The target is a putative lipoprotein from Geobacteraceae.

Target sequence: MKKSALLMMLFLALATACSSGEDKSKELFQTAQLEENQNNIEHAKQLYKEIVTKYPKSKLAKQAQERLDSL

Starting nanobody, numbered sequentially along its chain: QVQLVESGGGLVQAGGSLRLSCAASGIISSINYMGWYRQAPGKERELVAGINVRSGSTYYADSVKGRFTISRDNAKNTVYLQMNSLKPEDTAVYYCAALVLGDEPDTYWGQGTQVTVSS

Predicted structure:
């Protein structure tokens, strides 16, 4: 009972921390893509740079850097 | 979907002020970012100012920094653009936009409101 509750709390804490960084990088990336499609390149670059600097371990950080290199 | 209604445009002399409003309705829980864009005749639409509706972070184009202020009333799902020290080059149709994120990200646009700045 207590062991199961403690383990679930630990999983929730870890999952929440990882999900928060990936969720924020996904929001930034989608916003940057929409702005890029509207030819708002400077804003798109700013958003991609935010991903690379604030969320470098995110799955999207490599993709954000690739977009920066091509813009 | 999302409907956006702009208001507050008009004719003003250089140096004057206007305040634009954009009310969002429909499925608004998925809106992550709202912004003001403008398009002058013969030019491409350009981003003027934007606000992340979750964090409150703002963006301004260099041409309007220090003169325009974007703000949001979360309770009313309305964004405002306070435009001060207006110049003739600010003359354009101003569009509100909402960026909806998720599985199919998309941008929703208002009808536009004309701003004319006379010299």
């Amino acid at each position: 009972m207590k062991k199961s509750a403690l383990l679930m709390m630990l999983f929730l804490a870890l999952a929440t921390a990882c999900s928060s960084g990936e969720d924020k990088s996904k929001e930034l990336f989608q916003t940057a893509q929409l702005e890029e499609n509207q030819n708002n390149i400077e804003h798109a670059k700013q958003l991609y740079k935010e991903i690379v600097t604030k969320y470098p371990k995110s799955k999207l950080a490599k993709q954000a850097q690739e977009r920066l290199d091509s813009l | 979907q999302v409907q956006l209604v702009e208001s507050g445009g008009g004719l003003v002399q250089a140096g004057g002020s206007l305040r634009l409003s954009c009310a969002a309705s429909g499925i608004i829980s998925s809106i992550n970012y709202m912004g003001w864009y403008r398009q002058a005749p013969g030019k491409e639409r350009e981003l003027v100012a934007g606000i992340n509706v979750r964090s409150g972070s703002t963006y301004y184009a260099d041409s309007v920094k220090g003169r325009f202020t974007i703000s949001r009333d979360n309770a009313k799902n309305t964004v405002y653009l306070q435009m001060n020290s207006l110049k003739p080059e600010d003359t354009a149709v101003y569009y509100c936009a909402a960026l909806v994120l998720g599985d199919e990200p998309d941008t929703y646009w208002g009808q536009g409101t004309q701003v004319t700045v006379s010299s």

Every structure and every change in binding described here comes from computation, not from measurement.

The first candidate, G102D with D106K in CDR3, is predicted to reduce affinity compared with the starting design, which serves as the baseline. The binder's Gly102 makes a backbone hydrogen bond to target Gln30, while its Asp106 only grazes target Leu34. With both edits, no reliable binding geometry emerges. Glycine may allow a loop shape that aspartate resists, although the charge reversal at 106 could also be responsible.

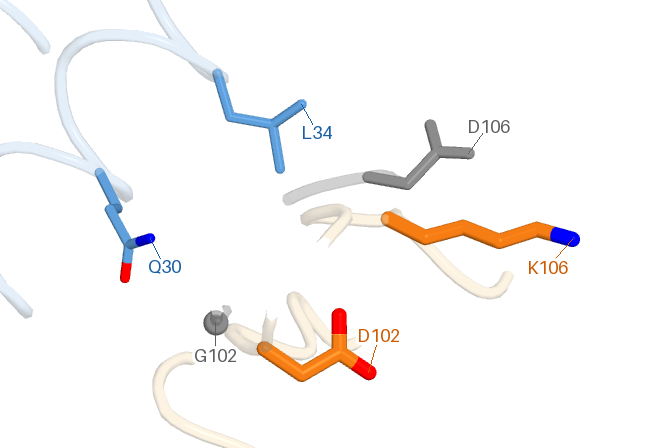
G102D and D106K, with old side chains in gray, new ones in orange, and target Gln30 and Leu34 in blue. Throughout, dashed lines are the polar contacts of just the one model drawn; only those that persist from model to model count as bonds in the text.

Versus the baseline, a candidate carrying Y33M and L101A is predicted to bind worse. Tyr33 in CDR1 rests against target Thr31 and His43 and hydrogen bonds to the histidine, while Leu101 in CDR3 lies against target Glu27 and Gln30. The edited binder cannot be placed with confidence. Both edits remove packing surface, and methionine also lacks the hydroxyl, so either could account for the loss.

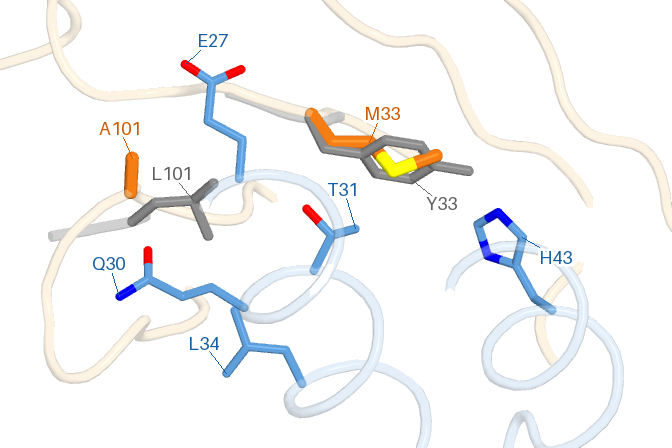
Y33M and L101A, laid onto the baseline pose, with target Glu27, Gln30, Thr31, Leu34 and His43.

Taken alone, the Y33W variant is expected to bind less tightly than the baseline. Tryptophan keeps an aromatic ring at the position facing target Thr31 and His43, yet the complex has no convincing arrangement. Aromatic character alone seems insufficient, perhaps because the indole is larger than tyrosine's ring and puts its hydrogen bond donor elsewhere.

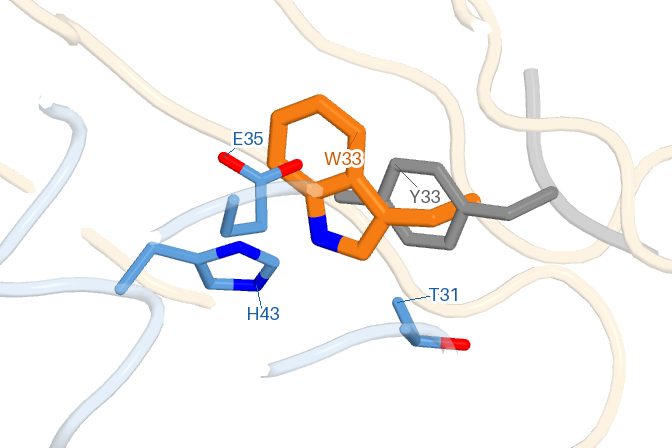
Y33W with target Thr31, Glu35 and His43.

Predicted binding by the N52R variant surpasses that of the baseline. Asn52 in CDR2 has no lasting contact with the target, whereas arginine forms a salt bridge with target Glu50. The longer, positively charged side chain apparently reaches a carboxylate that asparagine leaves unused, and no existing contact is given up to gain it. N52R is carried into the baseline.

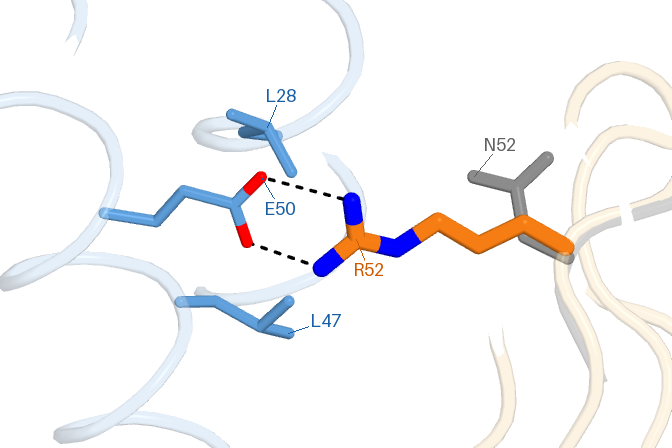
N52R with target Leu28, Leu47 and Glu50.

The computed binding outcome for L101F, with the baseline as the point of comparison, is a gain. Phenylalanine keeps leucine's contacts with target Glu27 and Gln30 and extends to Lys26 on the same helix. These polar residues have nonpolar methylene stems, which a broad ring plausibly covers better than leucine does.

The surrounding interface also adjusts. The binder's Tyr33 now meets target Leu34, and its framework residues Tyr37 and Arg45 engage target Gln38 by packing and hydrogen bonding, respectively. In exchange, binder Leu99 leaves target Leu34, and binder Thr107 loses its hydrogen bond to Gln38. L101F joins N52R in the baseline.

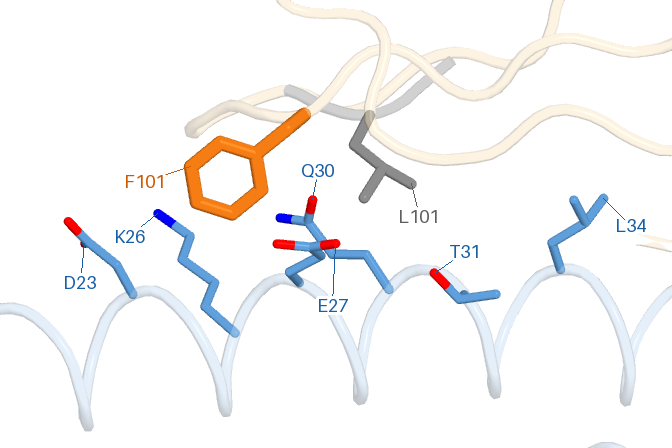
L101F with target Asp23, Lys26, Glu27, Gln30, Thr31 and Leu34.

P105F, compared with the baseline, is predicted to reduce affinity for the target. Pro105 in CDR3 sits against target Gln30, and phenylalanine spreads further, onto Gln33 and Leu34. Hydrogen bonds appear from binder Tyr33 to target Glu35 and from the binder's Gly102 backbone to target Lys26, but Tyr33 no longer packs against target His43. The wider contact may fail to repay that loss or the loss of proline's restraint on the loop.

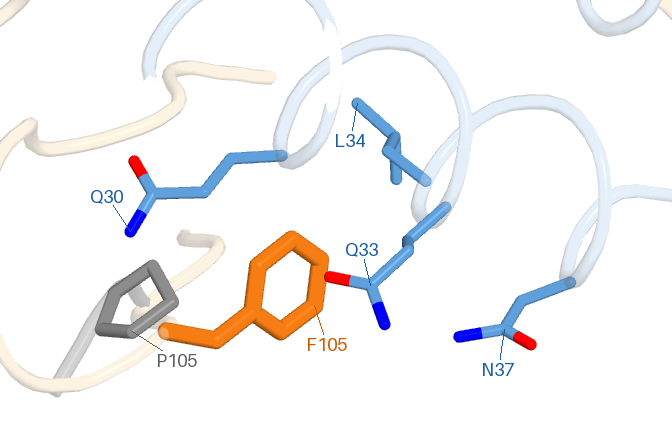
P105F with target Gln30, Gln33, Leu34 and Asn37.

Versus the baseline, Y33R with F101L is predicted to bind far worse. Of tyrosine's target partners Thr31, Leu34 and His43, arginine keeps only Thr31, and the return to leucine gives up target Lys26. The binder's Tyr37 and Arg45 also lose their hold on target Gln38. New contacts from binder Asn32 and Leu99 evidently do not compensate. Undoing a favorable edit probably explains part of the drop, but the share due to arginine is unknown.

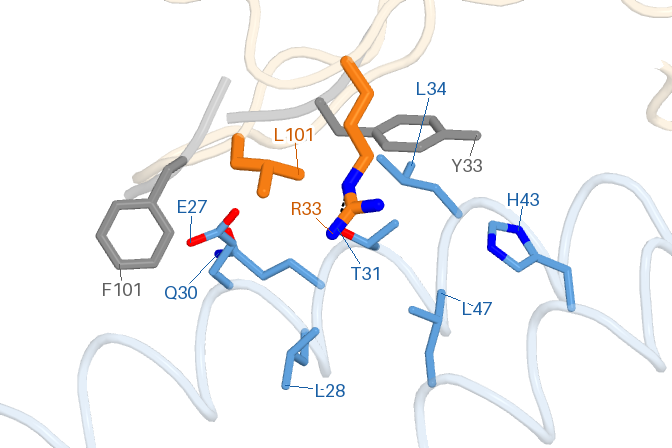
Y33R and F101L with target residues including Glu27, Gln30, Thr31, Leu34 and His43.

On its own, G102N is expected to leave the nanobody binding less tightly than the baseline. The backbone hydrogen bond to target Gln30 survives, and binder Tyr33 gains one to target Glu35, so the contacts do not explain the result. One possibility is that a side chain here strains a backbone conformation that glycine adopts easily.

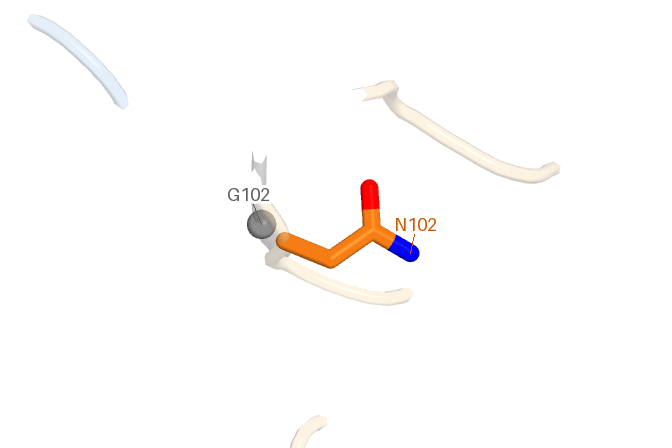
G102N, with no target residue close enough to be drawn.

Predicted binding by the candidate combining V100N and P105L trails that of the baseline. Binder position 100 only brushes target Gln30 as either valine or asparagine. Leucine at 105 adds target Gln33 to proline's contact with Gln30, and the binder's Gly102 backbone bonds to target Lys26, but its Phe101 slips off Gln30. The pattern recalls P105F, with local contact gained and established packing lost, although V100N may contribute too.

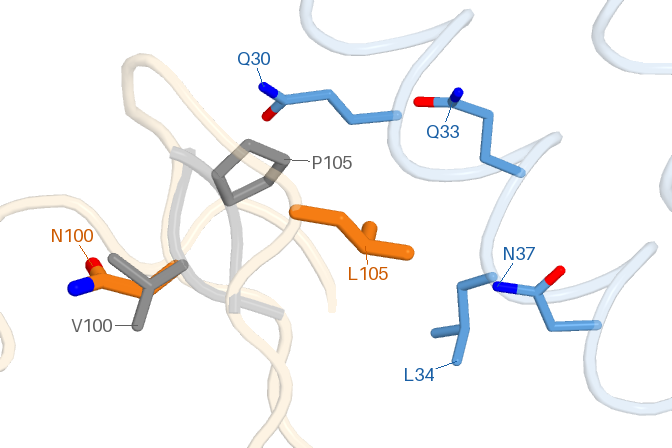
V100N and P105L, with the old binder laid onto the new pose, beside target Gln30, Gln33, Leu34 and Asn37.

For L99N, the computed binding outcome against the baseline is a large loss. Leu99 in CDR3 nestles against target Gln30 and Thr31, and the asparagine variant has no dependable placement. A shorter, polar side chain probably fills this space poorly, and its amide would have to shed water without any assurance of a hydrogen bond partner.

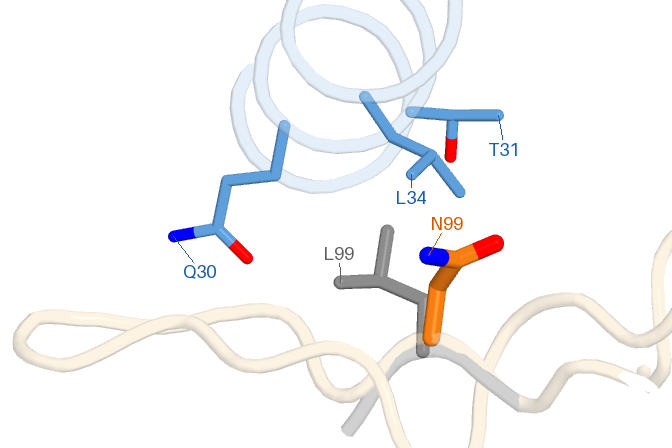
L99N, laid onto the baseline pose, with target Gln30, Thr31 and Leu34.

G102Y, compared with the baseline, is predicted to reduce affinity sharply. Glycine engages target Gln30 through its backbone, and with tyrosine in its place the binding mode becomes uncertain. Together with the milder loss for asparagine, this suggests that the loop depends on glycine's small size or conformational freedom.

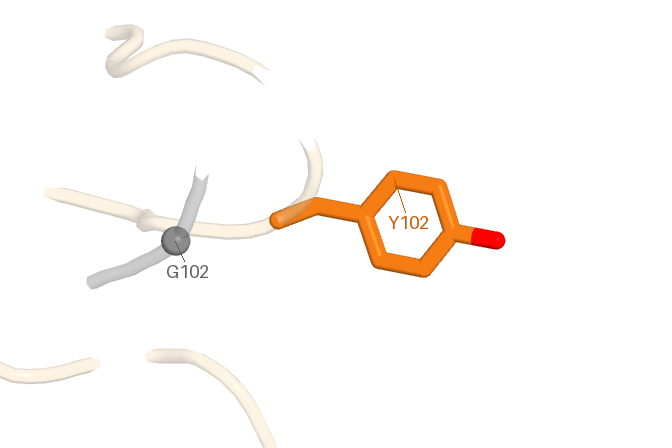
G102Y, with no target residue near enough to appear.

Versus the baseline, the candidate with Y33F and D103W is predicted to bind far worse. The first edit removes the hydroxyl from the ring lying against target Thr31, Leu34 and His43. The second replaces a CDR3 aspartate, salt-bridged to target Lys26, with a bulky indole. No trustworthy complex results, and the effects of the two edits cannot be separated.

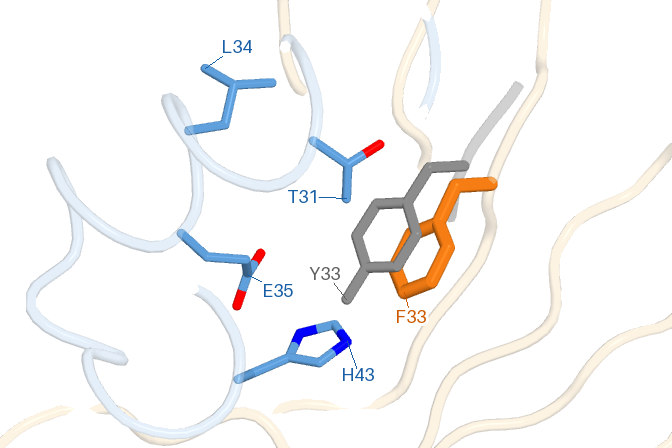
Y33F with target Thr31, Leu34, Glu35 and His43.

Taken alone, the L99P variant is expected to hold the target less tightly than the baseline. Proline touches target Leu34 in place of Gln30 and Thr31. Although binder Asn32 and Leu47 gain contacts, Tyr33 parts from target Leu34, Arg52 from target Leu28, and Asp103 from target Lys26. Changes across all three binder loops suggest that proline's compact ring and restricted backbone alter how the whole nanobody sits.

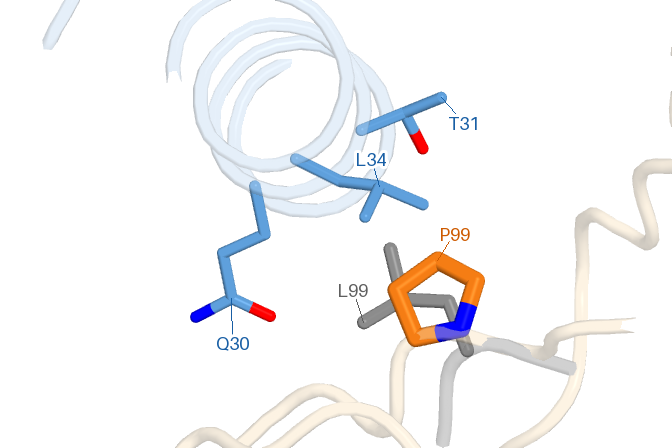
L99P with target Gln30, Thr31 and Leu34.

Predicted binding by the D103S variant resembles that of the baseline. Aspartate's salt bridge with target Lys26 gives way to a glancing contact from serine. An ion pair can be worth little when water solvates the separate charges about as well, which may be the case here. The edit is not carried forward.

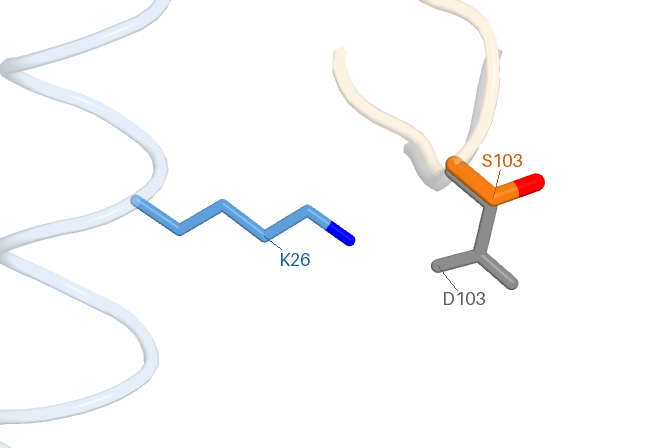
D103S with target Lys26.

The computed binding outcome for D103Q with T107Q, set against the baseline, is a large loss. Before the edits, binder Asp103 pairs with target Lys26 and binder Thr107 leans on target Leu34. Afterward, the nanobody has no well-defined position. Since serine is tolerated at 103, the missing salt bridge alone is an unlikely cause. Glutamine's greater length at either CDR3 site may be the difficulty.

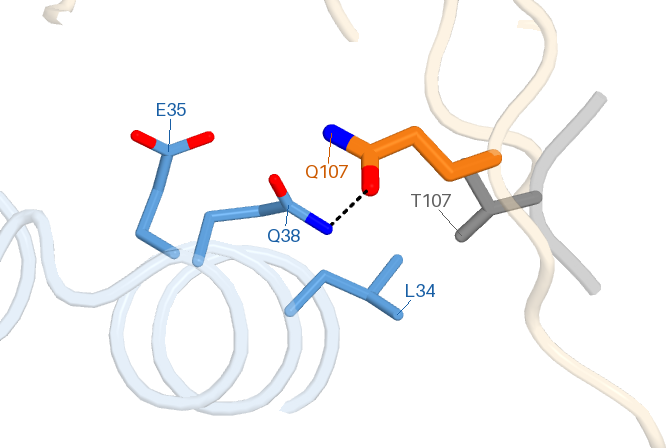
T107Q with target Leu34, Glu35 and Gln38.

Y59W with F101W, compared with the baseline, is predicted to reduce affinity greatly. At 59 in CDR2, tryptophan stays against target His43 but trades tyrosine's packing against target Gln46 for a hydrogen bond. At 101, it keeps target Lys26 and reaches Asp23 while leaving Glu27 and Gln30. The larger rings seem to fit these helical surfaces less closely, though neither edit is tested alone.

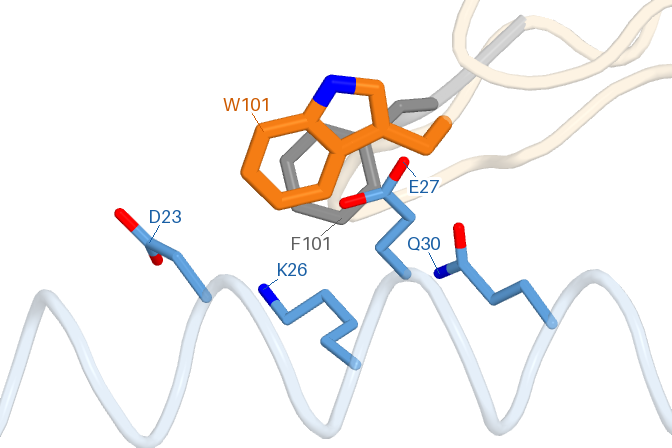
F101W with target Asp23, Lys26, Glu27 and Gln30.

Versus the baseline, L99Y is predicted to bind far worse. Leucine fits against target Gln30 and Thr31, whereas tyrosine yields no credible docked arrangement. With asparagine and proline also unfavorable, this position appears to need a nonpolar side chain close to leucine in size and shape.

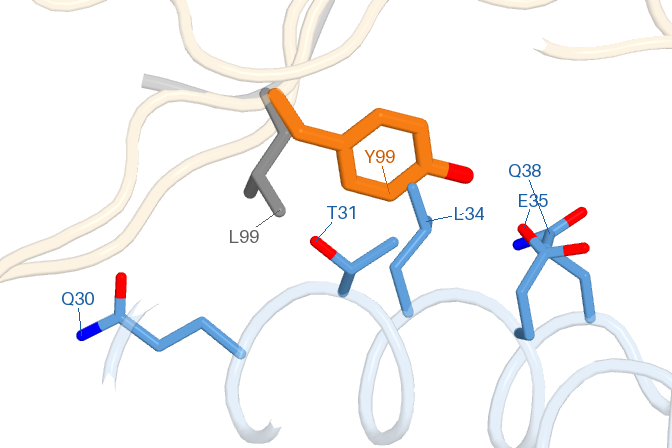
L99Y, laid onto the baseline pose, with target Gln30, Thr31, Leu34, Glu35 and Gln38.

Taken together, N32V and T107S are expected to make the nanobody bind far more tightly than the baseline. Valine in CDR1 lies against target Glu27, as asparagine does, and serine in CDR3 only skims target Leu34, where threonine packs. These contacts do not explain so large a gain. Valine may be cheaper to bury than an amide, or serine may relieve crowding, but neither edit can be credited separately. Both enter the baseline.

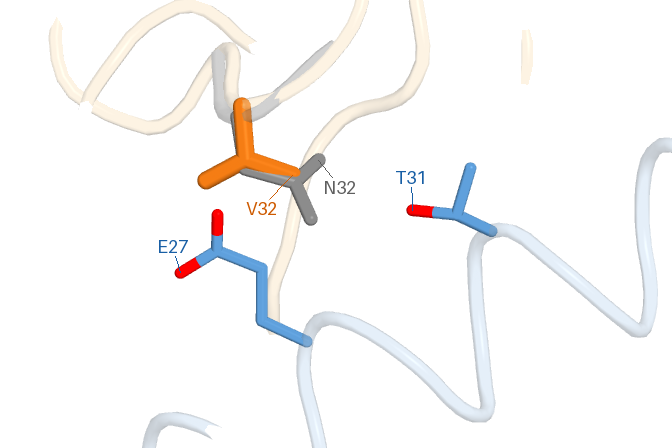
N32V with target Glu27 and Thr31.

Predicted binding by the candidate with S55D and V100I resembles that of the baseline. Position 55 in CDR2 makes no persistent target contact before or after, and position 100 in CDR3 remains at the fringe of target Gln30. Binder Arg54 picks up packing against target Lys24 without evident benefit. Both edited sites seem peripheral, and neither edit is retained.

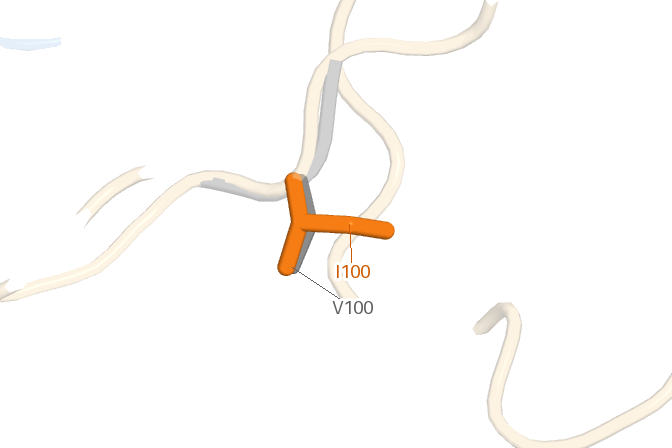
V100I, with no target residue within drawing range.

The best design overall carries N32V, N52R, L101F and T107S. It is predicted to bind far better than the starting nanobody, and its interface is modelled with confidence.

Final sequence: QVQLVESGGGLVQAGGSLRLSCAASGIISSIVYMGWYRQAPGKERELVAGIRVRSGSTYYADSVKGRFTISRDNAKNTVYLQMNSLKPEDTAVYYCAALVFGDEPDSYWGQGTQVTVSS

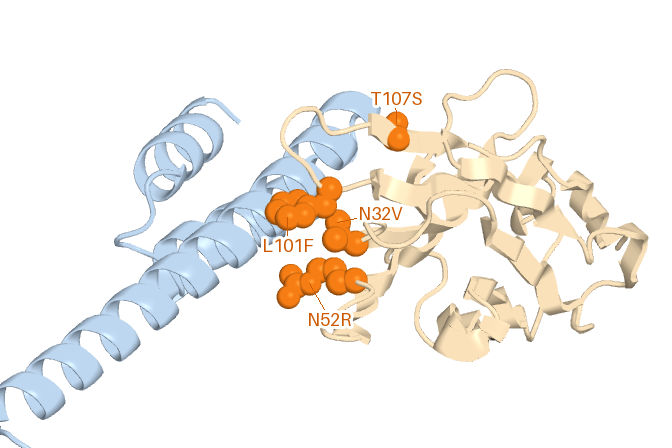
The final complex, with the target in pale blue, the binder in pale orange, and side chains that differ from the start as orange spheres.

The predictions favor a binder that covers the target's helical face from Lys26 to Leu34 with closely sized nonpolar and aromatic side chains. On the binder, that means leucine at 99 against target Gln30 and Thr31, phenylalanine at 101 across target Lys26, Glu27 and Gln30, and tyrosine at 33 spanning target Thr31, Leu34 and His43. CDR3 fares best with Gly102, whose backbone bonds to target Gln30, and with Pro105 against the same residue. Valine at 32 and serine at 107 are favored as a pair.

Around this core, the predictions favor arginine at binder position 52, reaching target Glu50, alongside the retained salt bridge from binder Arg54 to target Glu27. The binder's Tyr59 covers target His43 and Gln46. Its framework also takes part, although no edit tests it: Tyr37, Arg45 and Trp109 gather around target Gln38, Tyr37 bonds to target Glu35, and Leu47 meets target Asn40 and His43. There is some latitude at the edges, where D103S alone and S55D with V100I leave predicted binding about the same.

The predictions disfavor adding a side chain at binder position 102, replacing Pro105 with a larger residue, and putting asparagine, proline or tyrosine at 99. Every candidate that replaces Tyr33 or introduces a tryptophan also fares worse, though most of these carry a second edit. For this target, added reach tends to improve predicted binding when the side chain keeps its existing partners and leaves the likely shape of the loops intact.